Mutating a nanobody against ferrous iron transport protein A

The starting design is a 120-residue nanobody that sits across several strands and the neighboring helices of ferrous iron transport protein A from Gammaproteobacteria. All structures and binding effects described here are computed, not measured.

Target sequence: MSQSMLSATMSTARQSATCRYPLCDCTPGQACRLVSIDGNRALINRLMGLGVRIGAEIRVVQQRGQDVVITSTGNRIALGGVIARHLQVESLT

Starting design: EVQLVESGGGLVQPGGSLRLSCTTSTSVSSLVITGWYRQAPGKQRELVASIFSDGGTHYADSMKGRFTISRDNARNTVFLEMNNLTTEDTAVYYCNALLRRADGFFDPYWGQGTQVTVSS

Here is the predicted structure of the unmutated complex.
Amino acid sequence: MSQSMLSATMSTARQSATCRYPLCDCTPGQACRLVSIDGNRALINRLMGLGVRIGAEIRVVQQRGQDVVITSTGNRIALGGVIARHLQVESLT
Amino acid sequence: EVQLVESGGGLVQPGGSLRLSCTTSTSVSSLVITGWYRQAPGKQRELVASIFSDGGTHYADSMKGRFTISRDNARNTVFLEMNNLTTEDTAVYYCNALLRRADGFFDPYWGQGTQVTVSS
Repeated sequence: MSQSMLSATMSTARQSATCRYPLCDCTPGQACRLVSIDGNRALINRLMGLGVRIGAEIRVVQQRGQDVVITSTGNRIALGGVIARHLQVESLT
Repeated sequence: EVQLVESGGGLVQPGGSLRLSCTTSTSVSSLVITGWYRQAPGKQRELVASIFSDGGTHYADSMKGRFTISRDNARNTVFLEMNNLTTEDTAVYYCNALLRRADGFFDPYWGQGTQVTVSS
């Protein structure tokens, strides 16, 4: 099922479907997927250089206030709240 | 550039204790997240404990109750107190620090590691 088809279907039915939320609201230990980055190209490129790209599976390891430490395949990346609030994720369950 | 120097490793008997120190070349209060990782032979590096600049701590589940992370801002030092050690704790222990940039990203820094060996 294509991403755009799935998204459109879920938007129409969600009042019952996919929930997107900021990375800082992801439950520690829960697997999430990065679905969008709300920011300019410089921000997106910097995140991609750290291995944080749209479609990536992310787990929150630590969280303190709005600061988060995430991991993907053993890479640990810390993001301040001013960055983390621009990352939209969805649960992988 | 931030420099991290670990010390306090060594040989200890099972059930024993060690205190690791990590001295930083910059103020510990400007290092948002400081922590300890370890790597046993043939295994991947794993988090042991971390401490935020505001004092918040985090421990890997396998370390709960046995290890304590703390810091001394005046000496720019972060400590790991390790108690009730077993042979499974044998590893090289690395200090790690994350320095917050003005843009909200963090720069990681690593020490060279200190060997901890738990053996009868």

Numbering runs sequentially along each chain, without an antibody scheme. In the binder's CDR2 loop, S50, F52 and H58 meet target Q62, while F52 and D54 engage target R64. In CDR3, R100 pairs with target D67, G104 bonds to target G80, F105 lies against the target's helices, and F106 rests on target A78 and L79.

The first variant combines I33V, T34M, H58Y and R101L. Beforehand, I33 grazes target V69 and A78, T34 has no steady contact, H58 lies against target Q62, and R101 sits near the similarly charged target R46. The calculation favors the combination, which becomes the best design so far. Y58 covers target V61 as well as Q62, L101 only brushes target R46, and binder D103 gains a salt bridge to that arginine. Less charge repulsion and broader aromatic packing may both help, but no single mutation can be credited.

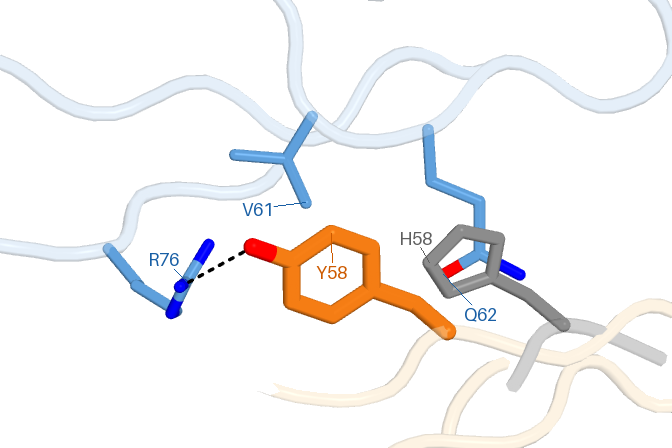
H58Y beside target V61, Q62 and R76, with the old side chain gray, the new one orange and target residues blue. The close-ups each come from a single predicted structure, whose polar contacts are dashed; a bond that most other predictions lack is treated as absent in the text.

A102P changes a CDR3 alanine that has no lasting contact with the target. It is predicted to be harmless but no help, and A102 stays. The proline makes no steady contact either, and the loop seems to tolerate its more restricted backbone.

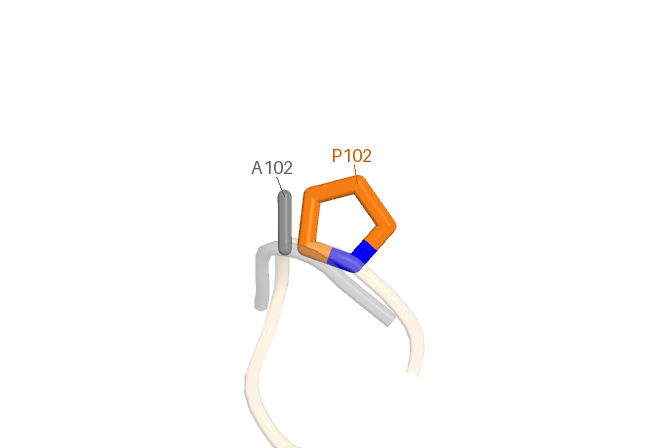
A102P, with no target residue near enough to draw.

V32Y replaces a CDR1 valine that only just reaches target D67. This variant is more likely to bind, by the model, and is carried forward. The tyrosine hydrogen-bonds to target D67 and lies against both D67 and V69. Binder V33, Y37 and S50 also gain contacts with target R76, although S50 and F52 let go of target Q62, and F105 of target L79. A long ring tipped with a hydroxyl probably suits this patch, where a nonpolar side chain adjoins a carboxylate.

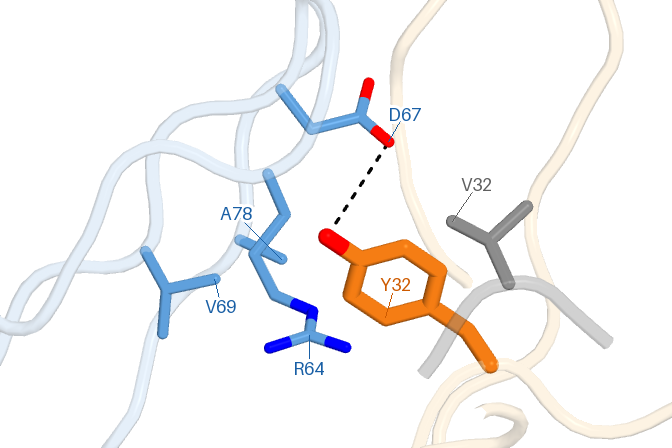
V32Y with target R64, D67, V69 and A78.

In CDR2, G56S adds a side chain where glycine has no steady target partner. The mutation is predicted to be helpful and joins the best design so far. The serine itself merely skims target Q62 and R64, but binder Y32 and S53 now hydrogen-bond to R64, and F52 returns to Q62. The benefit may be indirect, with the less flexible serine settling the loop around the target arginine.

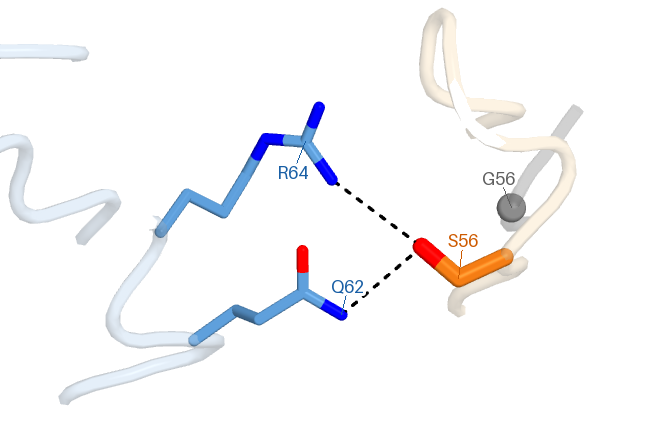
G56S near target Q62 and R64.

L98D puts an acid in place of a CDR3 leucine that lightly touches target R76 and A78. The calculation strongly disfavors it, so L98 remains. The aspartate does form a salt bridge with target R76, but binder Y32 and S53 lose their hydrogen bonds to target R64. The new ion pair may not repay those losses and the cost of stripping water from a carboxylate.

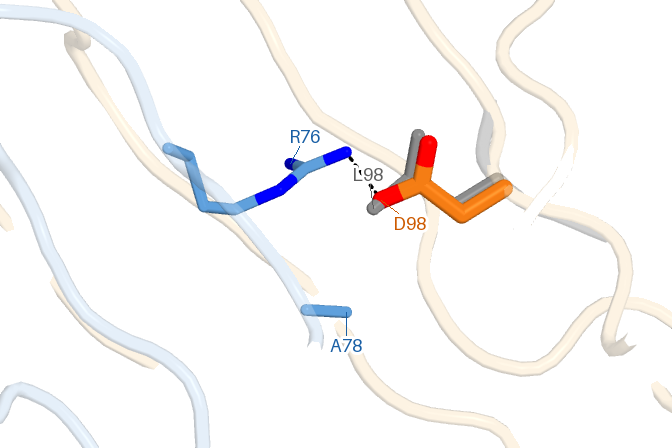
L98D with target R76 and A78.

F105M alters the binder residue nestled against target L43, R46, L47, L50 and I83. By the model, the variant is far less likely to bind, and it is dropped. Methionine holds on to only R46 and I83, and the bond from binder Y32 to target R64 disappears. Although hydrophobic, a slim, flexible chain apparently cannot cover this leucine-rich surface as a broad ring does.

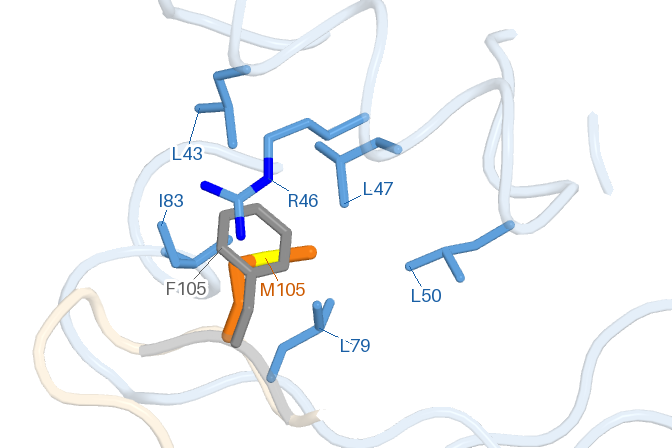
F105M among target L43, R46, L47, L50, L79 and I83.

Next door, F106H exchanges the ring resting on target A78 and L79 for a smaller, more polar one. This is predicted to be very harmful, and F106 is retained. The nanobody can no longer be placed reliably on the target, so there are no new contacts to read. Histidine is plausibly a poor match for these nonpolar strand residues.

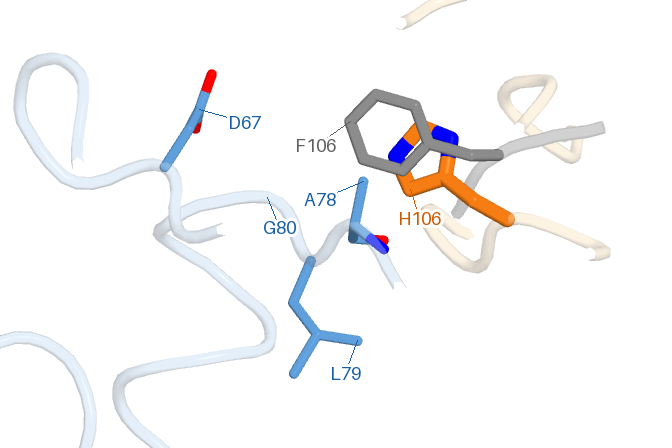
F106H with target D67, A78, L79 and G80.

G55K introduces lysine at a CDR2 glycine with no stable target contact. The variant is disfavored by the calculation and set aside. Lysine finds no partner, and binder Y32 loses its hydrogen bond to target R64. The contacts give no direct cause, though the turn may need glycine's flexibility.

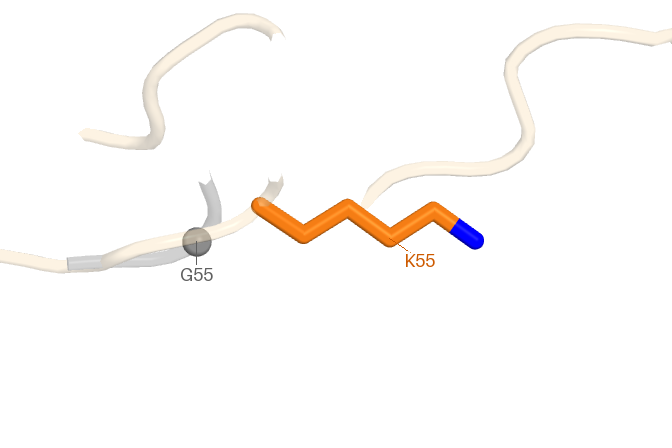
G55K, with no target residue within drawing distance.

A102P now comes up in a design carrying Y32 and S56, with the alanine still free of steady target contacts. The model finds binding about as likely as before, and alanine again stays. Proline still engages nothing on the target, which may explain the indifference in both settings.

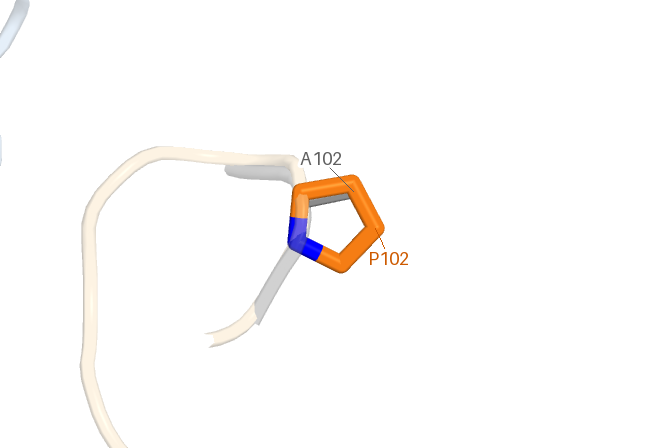
A102P in the later design, with no target residue close enough to show.

Another variant brings together F52L, L98Y, D103L and G104P. Of the original residues, F52 lies on target Q62, R64 and V69, L98 grazes target R76 and A78, D103 pairs with target R46, and G104 shares a backbone hydrogen bond with target G80. The set is strongly disfavored by the calculation and is not kept. No dependable arrangement of the complex emerges. Losing the ring at 52 could matter, as could placing proline, which has no backbone NH, at 104, but the effects cannot be separated.

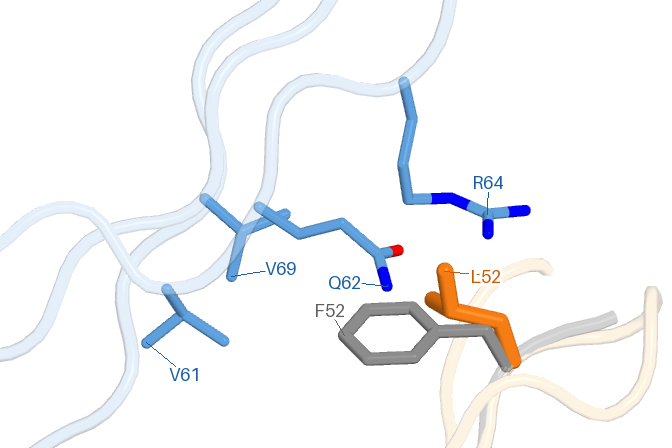
F52L, laid onto the earlier design's pose, with target V61, Q62, R64 and V69.

Y32H replaces the tyrosine that hydrogen-bonds to target R64 and D67 and presses against both, along with V69. The model makes this variant much less likely to bind, so Y32 stays. Histidine has no steady contact with the target. Like the original valine, it is probably too short to span this patch, which suggests that a polar ring alone is not enough.

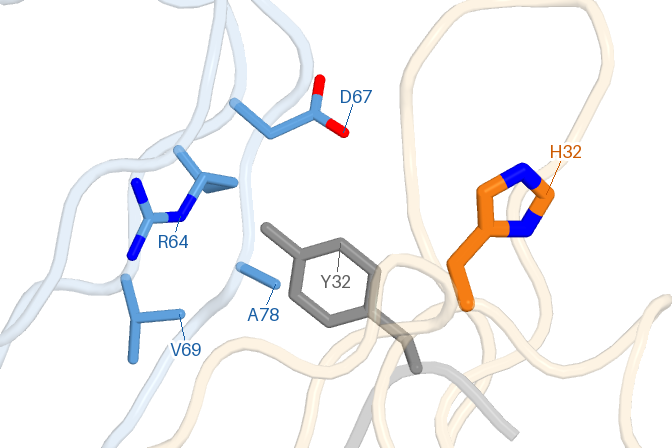
Y32H with target R64, D67, V69 and A78.

D103T removes the binder's salt bridge to target R46. The mutation is predicted to be roughly neutral, and the best design so far keeps D103. Threonine lightly touches target V82 and I83, while binder F105 slips off target L47. The salt bridge therefore looks dispensable, perhaps because water competes well for both charges.

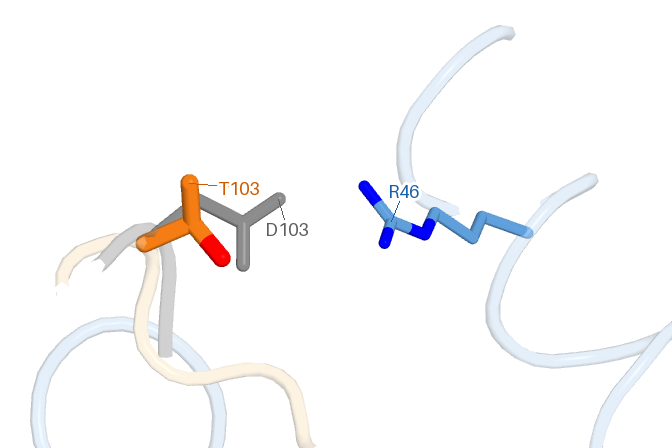
D103T beside target R46.

R100K keeps the positive charge of the CDR3 residue that pairs with target D67. It is predicted to be very harmful and is discarded. Lysine still makes the salt bridge, but binder Y32 loses its hydrogen bond to target R64 and its packing against target V69. Arginine's flat, branched tip may hold D67 in a geometry that also suits Y32, something charge alone would not do.

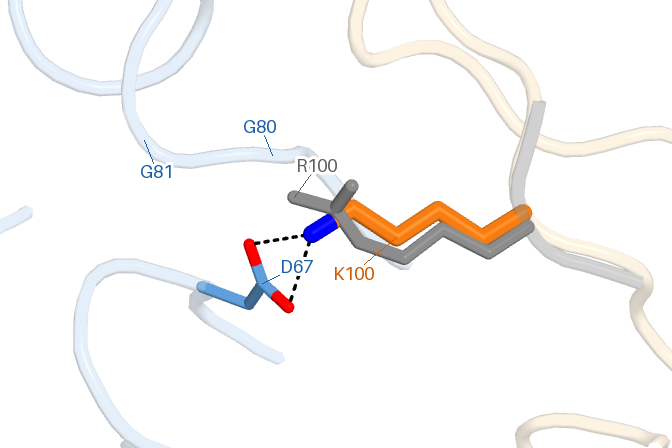
R100K with target D67, G80 and G81.

F52R substitutes arginine for the CDR2 ring covering target Q62, R64 and V69. Binding becomes far less likely, by the model, and F52 remains. The variant has no trustworthy position on the target. A likely explanation is that it gives up a flat packing surface while bringing positive charge close to target R64.

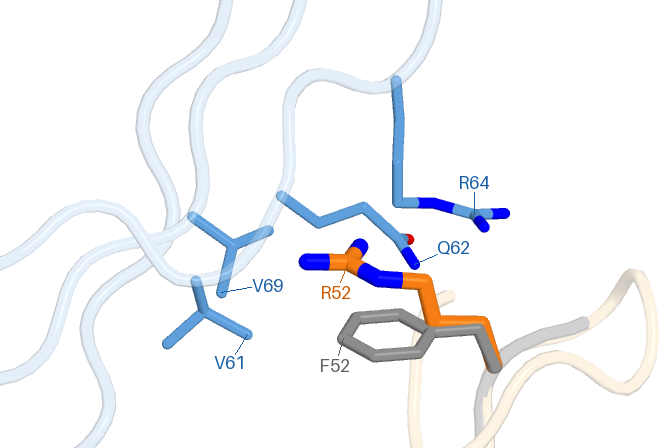
F52R, laid onto the earlier design's pose, with target V61, Q62, R64 and V69.

G35A adds a methyl group to a CDR1 glycine in faint contact with target R76. The calculation disfavors it heavily, and glycine is kept. Alanine makes no steady target contact, and binder Y32 loses its hold on target R64 and V69. The methyl may crowd its neighbors and shift CDR1, though the contacts do not show how.

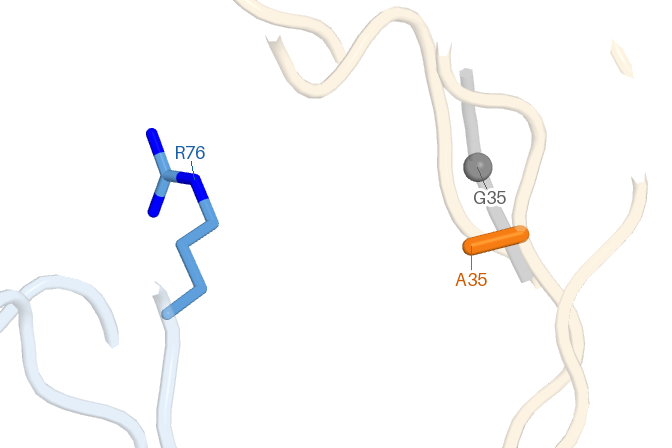
G35A near target R76.

G104F places a bulky ring on the residue whose backbone bonds to that of target G80. This variant is much less likely to bind, by the model, and goes no further. Its placement on the target is uncertain. Such a close approach between backbones may leave no room for a side chain, or may require a bend that glycine adopts most easily.

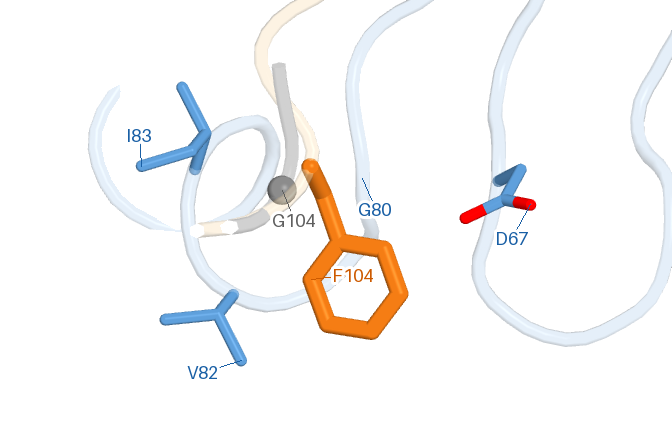
G104F with target D67, G80, V82 and I83.

Y32R, F52A, G104D and F106I arrive as a group. They replace the tyrosine on target R64, D67 and V69, the ring on target Q62, R64 and V69, the glycine bonded to target G80, and the ring on target A78 and L79. Together they are predicted to be very harmful, and none is adopted. No reliable complex is obtained. Losing several aromatic contacts along with the glycine is a plausible cause, but each mutation's share is unknown.

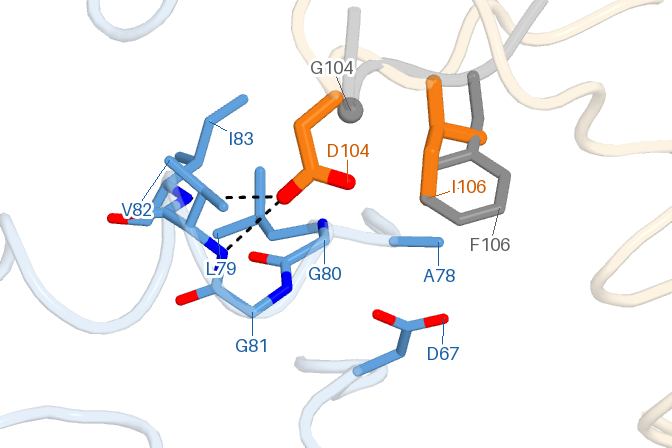
G104D and F106I with target D67, A78, L79, G80, G81, V82 and I83.

The best design overall carries V32Y, I33V, T34M, G56S, H58Y and R101L. By the model, it is far more likely to bind than the starting design, and its interface is predicted with confidence.

Final design: EVQLVESGGGLVQPGGSLRLSCTTSTSVSSLYVMGWYRQAPGKQRELVASIFSDGSTYYADSMKGRFTISRDNARNTVFLEMNNLTTEDTAVYYCNALLRLADGFFDPYWGQGTQVTVSS

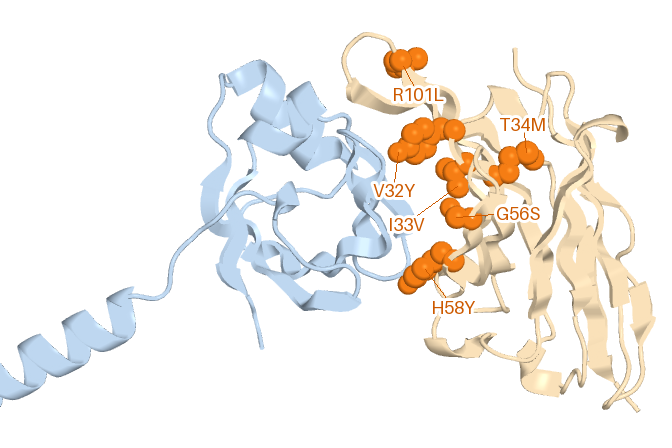
The final complex, with the target pale blue, the binder pale orange and side chains that differ from the start as orange spheres.

Against this target, the predictions favor aromatic side chains supported by well-placed polar groups. They prefer phenylalanine at binder position 105 for the helical surface, at 106 for target A78 and L79, and at 52 for target Q62, R64 and V69. Around target R64 and D67, they favor tyrosine at 32 and arginine at 100, helped by serine at 56. The favored design also meets target R64 with binder S53 and D54, and target R76 with binder Y37, S50 and N96. Its Y58 and L101 are supported only as part of a group.

The predictions tolerate proline at binder position 102 and threonine at 103. They argue against replacing the glycines at 35, 55 and 104, putting an acid at 98 or a positive charge at 52, and assuming that a similar side chain will serve at 32, 100, 105 or 106, where reach and shape appear to matter as much as chemical class.